Side-chain replacements in a minibinder against a DUF3465 domain-containing protein from Acetobacteraceae bacterium

Target sequence: MAVEMPANCDNSAFLKEEASNAQNYFQRRAPDMPVHICGEVTRTFPAKKTRSGRHFYFLLNIVPHKAIRIVVNLDEMQNHRPYIRVGDRVEVQGRYYYDNPHSQGVDWTHHGTSQKWGWPGFVAVNGQKFD

Starting binder sequence: MSLYEQLLQSDEFQDFAAEMEGAGVPRARLERLLAEFAAEARRQGYTSATIKDFEEWIMANPDAPAARRALRRVIN

Predicted starting complex, target first:
Amino acid sequence: MAVEMPANCDNSAFLKEEASNAQNYFQRRAPDMPVHICGEVTRTFPAKKTRSGRHFYFLLNIVPHKAIRIVVNLDEMQNHRPYIRVGDRVEVQGRYYYDNPHSQGVDWTHHGTSQKWGWPGFVAVNGQKFD
Amino acid sequence: MSLYEQLLQSDEFQDFAAEMEGAGVPRARLERLLAEFAAEARRQGYTSATIKDFEEWIMANPDAPAARRALRRVIN
């Protein structure tokens, strides 16, 4: 079965993958996975310039008591940059990574610029899509 | 000059290597990974490549987990 980006928001598929990674990360490297999640923004963080561009970060609450860190490369956004505030409803397609319990999140939340990562992402804020 | 040598001597690689060294990856290890990347790129028929292509290759490389973790901290 080929790995595919879920066409619609599927928080349950994400949570299953995250639980598997939390159980197994000491024993083997978890592969990065395309995910499609949605929820409410509960916290934002200041933007930061990194080697790949200016990044914006927030926590997306996808079920009670579970928030996931979302990474947005603002310099990759075509035309418009999203403005994201606590309380916004957000839908994300991106690259889920799990390095350890303290270093996981969803990045590559923008259009495709790579053949190595073949699943373009996006951020939709209150129904308005950015990629 | 080979693809490996072109990339190794580039200013972009020197800047990248400095950041990765600061994140805990020895220069010599990065150079060995660059050689592997360049050899694979040549086998696939590429006559040129960028350090961004190398970064993406590292991110997808199952045999370089420490380099992947460091790179993620450098670019995210």
């Amino acid at each position: 079965m080929a790995v595919e980006m879920p066409a619609n928001c599927d928080n349950s598929a994400f949570l299953k993958e995250e639980a598997s990674n939390a159980q197994n990360y000491f024993q083997r490297r978890a592969p990065d996975m395309p995910v499609h999640i949605c929820g409410e923004v509960t916290r934002t963080f200041p933007a930061k310039k990194t080697r790949s561009g200016r990044h914006f970060y927030f926590l997306l609450n996808i079920v009670p008591h579970k928030a996931i860190r979302i990474v947005v490369n603002l310099d990759e956004m075509q035309n418009h940059r999203p403005y994201i505030r606590v309380g916004d409803r957000v839908e994300v397609q991106g690259r889920y990574y799990y390095d350890n319990p303290h270093s996981q999140g969803v990045d590559w939340t923008h259009h495709g610029t790579s053949q190595k990562w073949g699943w373009p992402g996006f951020v939709a804020v209150n129904g308005q899509k950015f990629d | 000059m080979s693809l490996y040598e072109q990339l190794l001597q580039s200013d972009e690689f020197q800047d990248f290597a400095a950041e990765m060294e600061g994140a805990g990856v020895p220069r010599a290890r990065l150079e060995r990974l660059l050689a592997e990347f360049a050899a694979e790129a040549r086998r696939q028929g590429y006559t040129s490549a960028t350090i961004k292509d190398f970064e993406e290759w590292i991110m997808a490389n199952p045999d370089a987990p420490a380099a992947r973790r460091a790179l993620r901290r450098v670019i995210n």

The site comprised target strands bearing Y57, R95, Y97, D99 and D107, and loops bearing R29, D32, R51 and K116. The 76-residue binder met it through helices 2, 4 and 5 and its C-terminus. All structures and effects on binding were computed with an interface score, not measured by experiment. Each variant was made from, and compared with, the best design so far, called the working design. Replacements always refer to the binder.

The first variant was E55Y/R72S/I75N. E55 had formed a salt bridge with target R51, R72 had paired with target D32 and D99, and I75 had packed on R51 while its backbone bonded to target T50, S52 and H55. Predicted affinity was lower. No reliable binding mode emerged, possibly because charge pairs and hydrophobic packing were removed together.

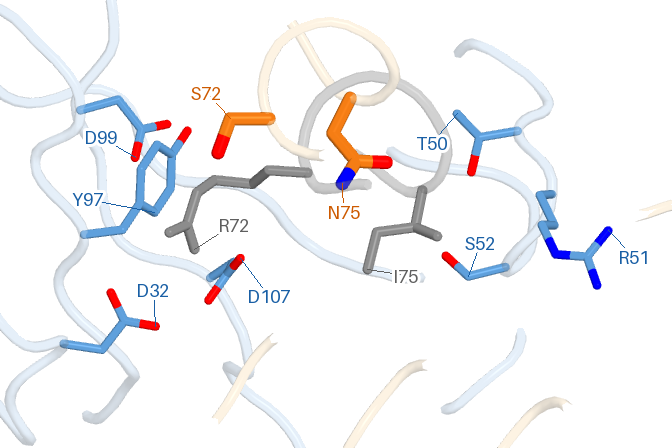
R72S and I75N near target D32, R51 and D99, overlaid on the earlier pose, with old side chains gray, new ones orange and target residues blue. In every panel, a dashed line is a polar contact in that particular model; the text counts only contacts that most of the models share.

E12D/F16Y/E56L altered E12, which grazed target R51, F16, which packed against it, and E56, which hydrogen-bonded to target S114 and lay against K116. This variant was predicted to bind more weakly, and its placement was uncertain. Leucine cannot supply that hydrogen bond, which may have contributed.

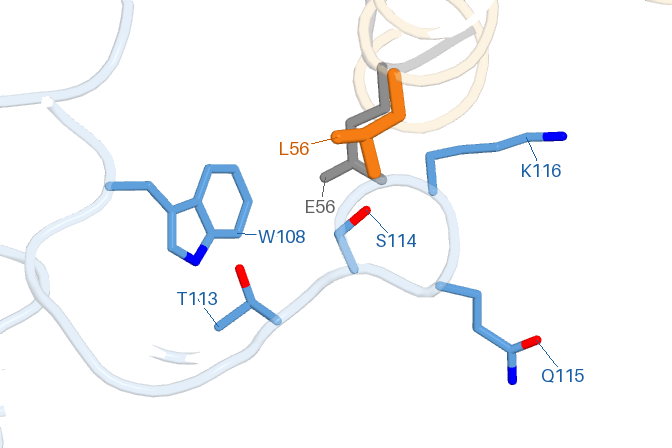
E56L near target S114 and K116, overlaid on the earlier pose.

In K52E/R68K, the original K52 only brushed target T113, whereas R68 paired with target D32 and lay against R29. The variant was inferior by the score and lacked a dependable pose. Lysine keeps the charge but not arginine's broad hydrogen-bonding group, although the reversal at 52 could equally have been responsible.

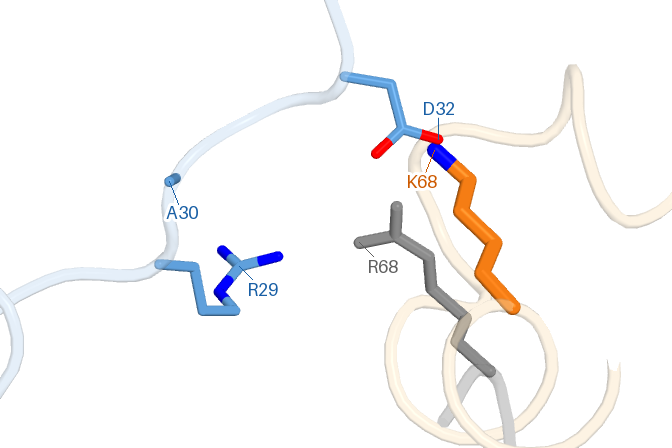
R68K with target R29, A30 and D32.

E55P/R68A replaced the partners of target R51 and D32, respectively. It was expected to be a weaker binder. No convincing complex was obtained; neither new residue can form a salt bridge, and proline may also have disturbed helix 4.

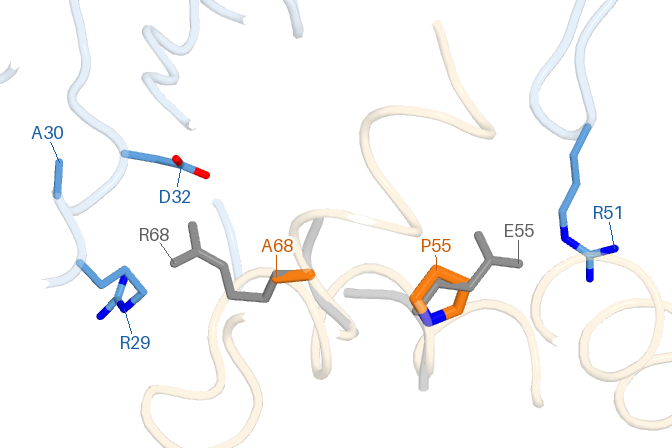
R68A and E55P near target D32 and R51, overlaid on the earlier pose.

F16P/I51W changed F16, which rested on target R51, and I51, which scarcely reached it. Predicted affinity fell, and the binder could not be placed reliably. Proline within helix 2 or a bulky tryptophan in helix 4 could have distorted the surface facing that arginine.

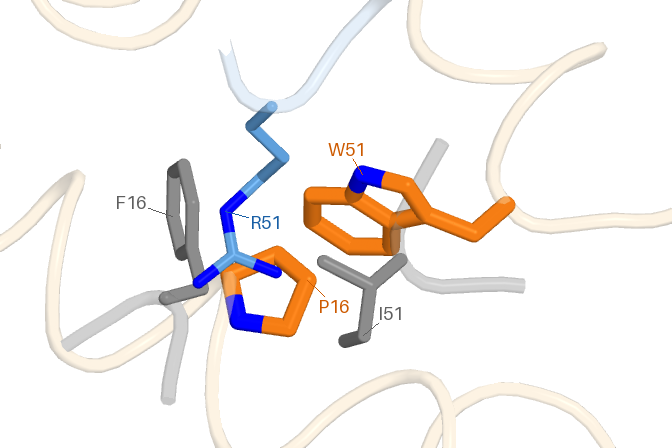
F16P and I51W with target R51.

F16L/Q44H paired another replacement of that phenylalanine with one at helix 3 residue Q44, which had no persistent target contact. The variant was predicted to bind more tightly and became the working design. L16 still packed on target R51, H44 made no lasting contact, and binder N76 gained packing on target V71. Leucine may fit the arginine's aliphatic stem better, but its effect was not isolated.

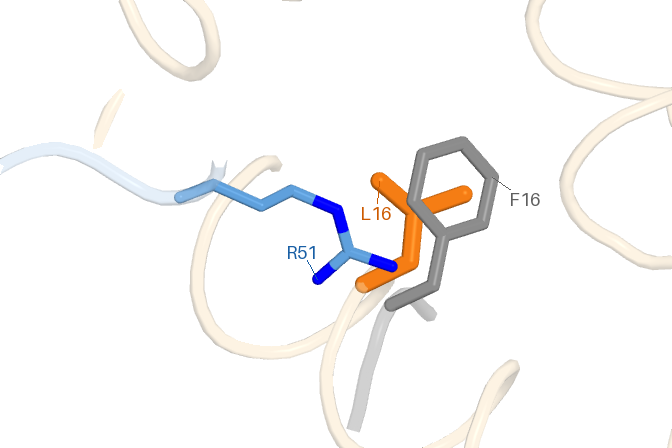
F16L with target R51.

D15Y/E56R involved D15, at the fringe of target R51, and E56, which lay against target K116. Predicted affinity was much lower, with no trustworthy pose. An arginine beside that lysine would plausibly be repelled.

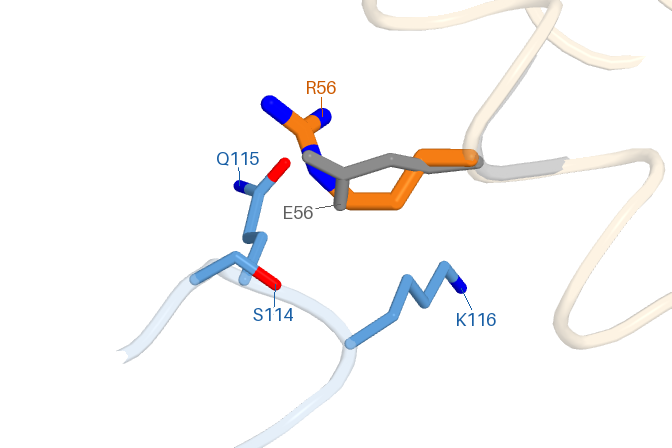
E56R near target S114, Q115 and K116, overlaid on the earlier pose.

L16V/R72E changed the leucine on target R51 and the arginine that bridged target D32 and D99 and packed on Y97. The variant was far inferior by the score. Its contacts could not be assigned, but glutamate would have faced acidic residues, and valine is less suited to a helix than leucine.

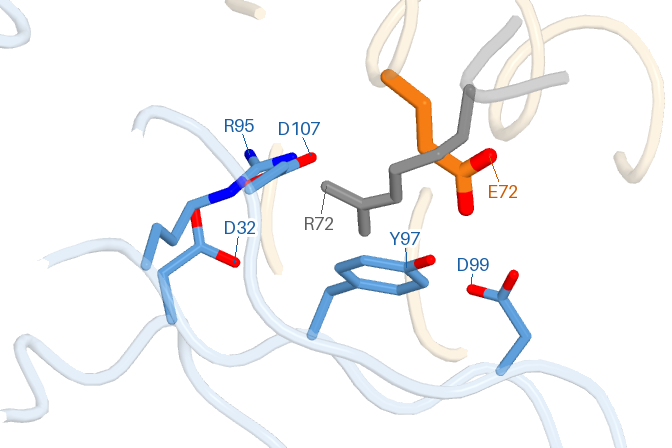
R72E with target D32, R95, Y97, D99 and D107.

P65M/R72A removed the same arginine along with P65, which touched target R29 from helix 5. This variant was expected to be a much weaker binder, and its orientation was unresolved. Alanine brings no opposing charge, so simply losing the arginine's interactions may have been costly.

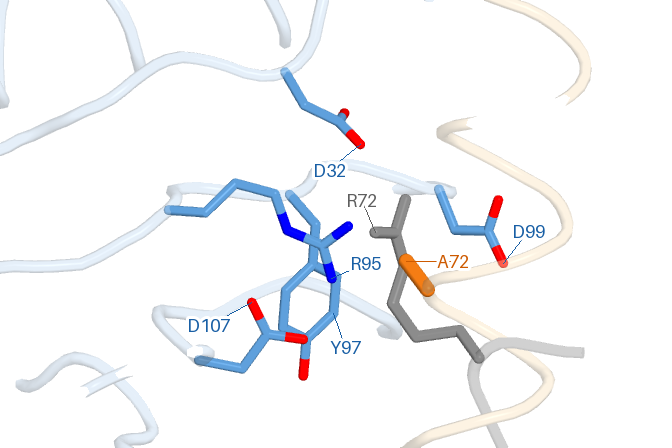
R72A with target D32, Y97 and D99.

E55I/E56R/P65D altered residues contacting target R51, K116 and R29, respectively. Binding was predicted to be far weaker. No well-defined complex resulted, perhaps because helix 4 lost negative charge that complemented the basic target loops.

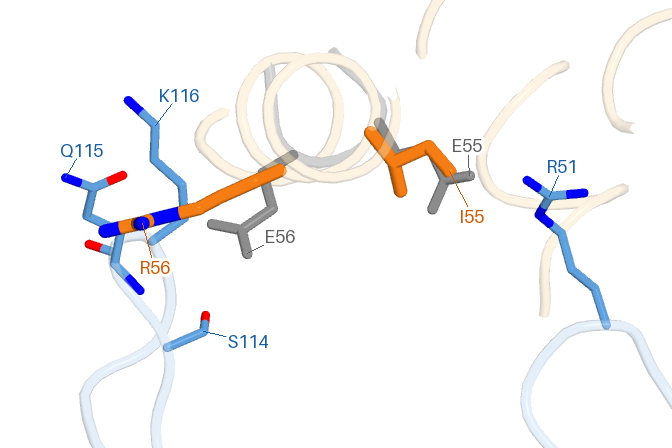
E56R and E55I near target R51 and K116, overlaid on the earlier pose.

E12K/R72N replaced the glutamate bordering target R51 and the arginine paired with target D32 and D99. Predicted affinity dropped sharply, leaving the pose in doubt. Asparagine probably lacked the reach and charge for those aspartates, while lysine would have put a like charge near R51.

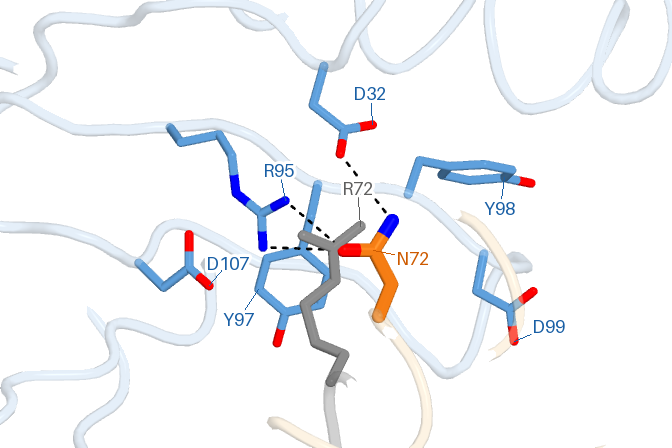
R72N with target D32, Y97 and D99.

In E19N/N76T, the original E19 formed a salt bridge with target R51. N76 bonded through its backbone to target Y57, hydrogen-bonded to D107 and packed on V71. The variant was markedly inferior by the score and had no reliable placement. Branched threonine may not reproduce the terminal amide's fit, though a charge was also lost at 19.

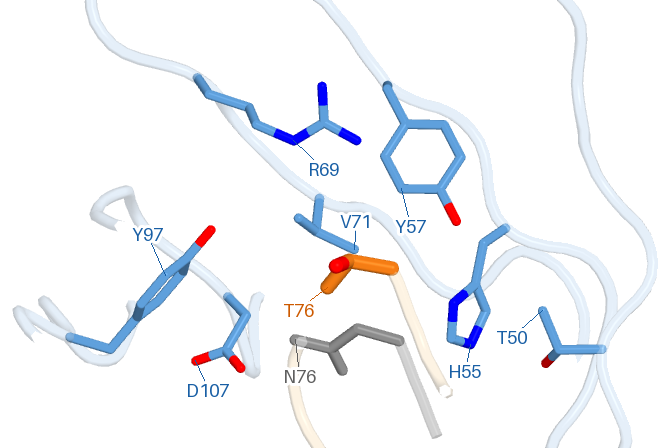
N76T with target Y57, V71 and D107.

E19K/R68M exchanged the salt-bridge partners of target R51 and D32. It was predicted to bind much more weakly. The model settled on no clear arrangement, consistent with lysine repelling R51 and methionine offering D32 no countercharge.

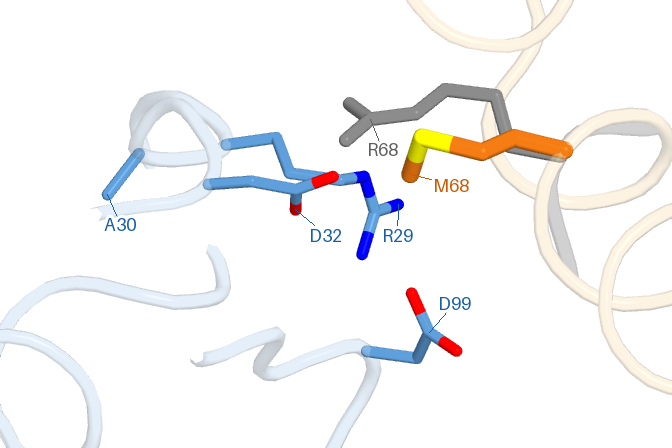
R68M near target D32 and D99, overlaid on the earlier pose.

D15Q/L16F/N76Q changed D15 and L16, marginal and close neighbours of target R51, and N76, which contacted target Y57, V71 and D107. Predicted affinity was lower. Q15 and F16 contacted R51 much as their predecessors had, while Q76 added packing on target Y97 and hydrogen bonds to Y97 and a target-facing partner, R69. These extra contacts did not explain the decline, which was compatible with a preference for leucine at 16.

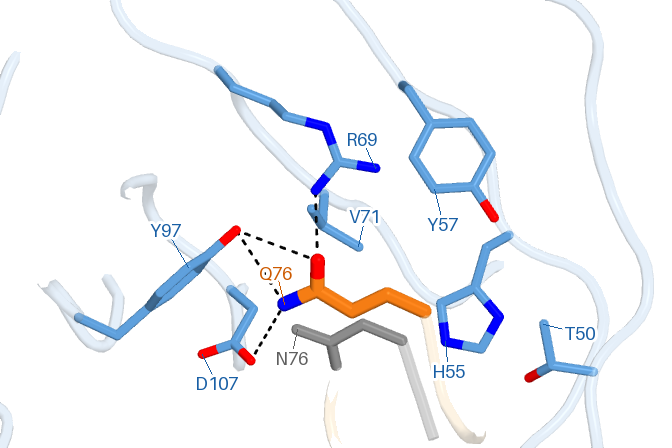
N76Q with target Y57, R69, V71, Y97 and D107.

E19D/H44R/V74I altered E19, paired with target R51; H44, without a steady contact; and V74, which packed on R51 and bonded to it backbone to backbone. The variant was expected to be a far weaker binder, with no credible pose. Small changes in length or bulk around R51 may have mattered, but H44R could not be excluded.

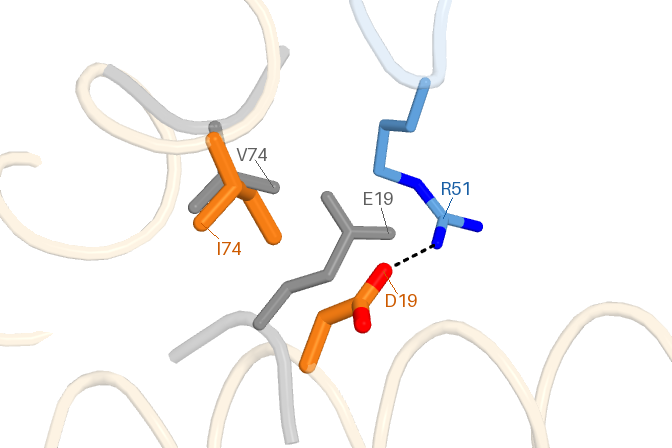
V74I and E19D with target R51.

Q6R/E12D/A41Q changed Q6 and A41, neither in sustained contact with the target, and E12, which grazed target R51. It was superior by the score and was carried forward. D12 formed a salt bridge with R51, whereas binder E19 lost its bridge and packing there; R6 and Q41 made no steady contacts. The shorter acid may have suited R51 better, although E12D had also appeared in the lower-ranked E12D/F16Y/E56L.

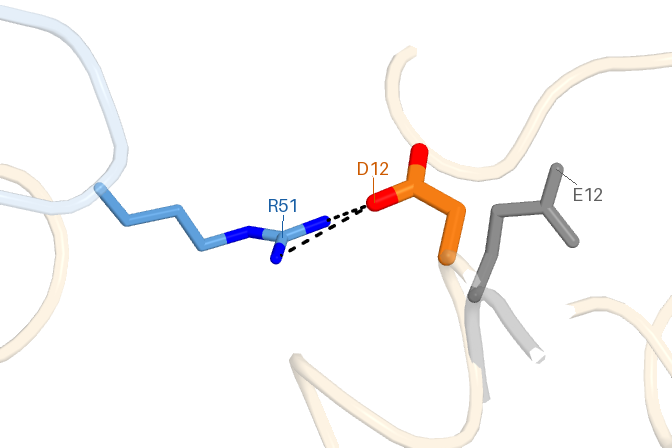
E12D with target R51.

A18R/L71V replaced residues in helices 2 and 5 that had no persistent target contact. Predicted affinity was much higher, and this became the working design. Neither new residue engaged the target steadily. Elsewhere, binder E19 regained packing on target R51, E40 paired with target K116, and D53 packed on target Q115, while R72 lost its bridge to target D99 and V74 its packing on R51. The benefit was probably indirect, perhaps through a shift in helix packing.

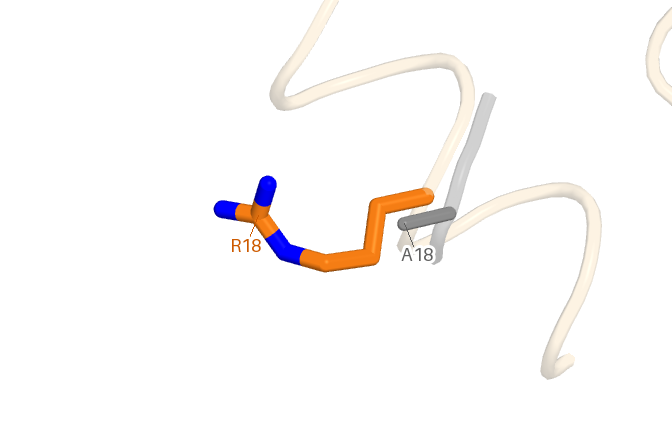
A18R, with no target residue close enough to be drawn.

R72N/V74W changed R72, now paired with target D32 and D107, and V74, backbone-bonded to target R51. The variant was predicted to bind far more weakly and could not be positioned with confidence. Loss of the arginine again offered an explanation, and tryptophan may have crowded the backbone pairing.

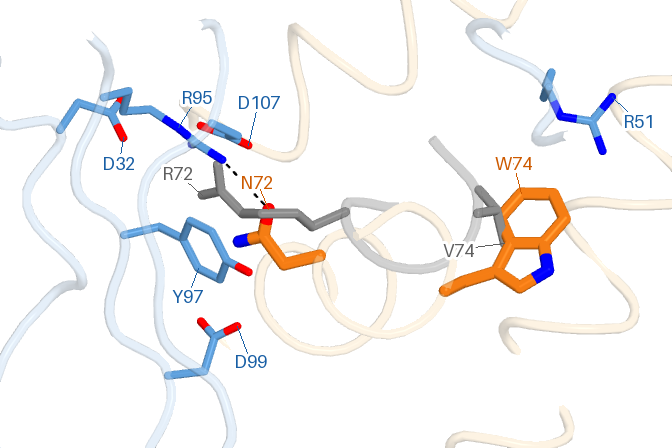
R72N and V74W with target D32, R51, Y97 and D107.

The best design overall carried Q6R/E12D/F16L/A18R/A41Q/Q44H/L71V. It was far superior to the start by the score, with a confidently modelled interface.

Final binder sequence: MSLYERLLQSDDFQDLAREMEGAGVPRARLERLLAEFAAEQRRHGYTSATIKDFEEWIMANPDAPAARRAVRRVIN

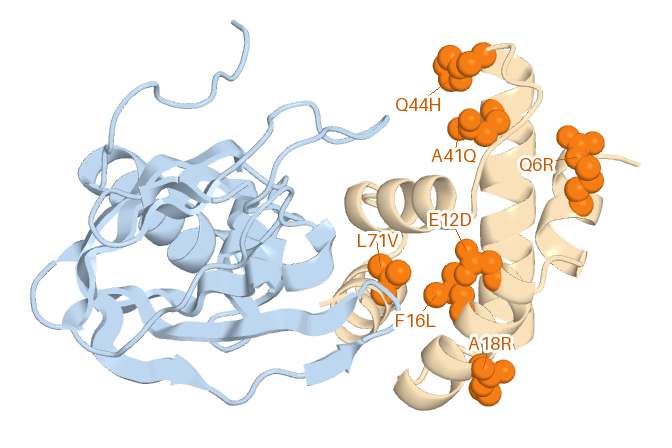
The final complex, with the target pale blue, the binder pale orange and side chains differing from the start as orange spheres.

The predictions favored arginines at binder positions 68 and 72, facing target D32, D99 and D107. Around target R51 they favored acids at 12 and 55, leucine at 16 and glutamate at 19. Glutamates at 56 and 40 complemented target R95 and K116, respectively. The terminal V74, I75 and N76 supplied backbone hydrogen bonds to target T50, R51, S52, H55 and Y57, with N76 also engaging D107. Away from the interface, R18 and V71 were favored as a pair.

Because replacements always came in groups, these preferences remained inferences. The predictions argued against replacing either interface arginine or the glutamates at 55 and 56, placing positive charge beside target R51 or K116, putting proline within helices 2 and 4, and enlarging V74.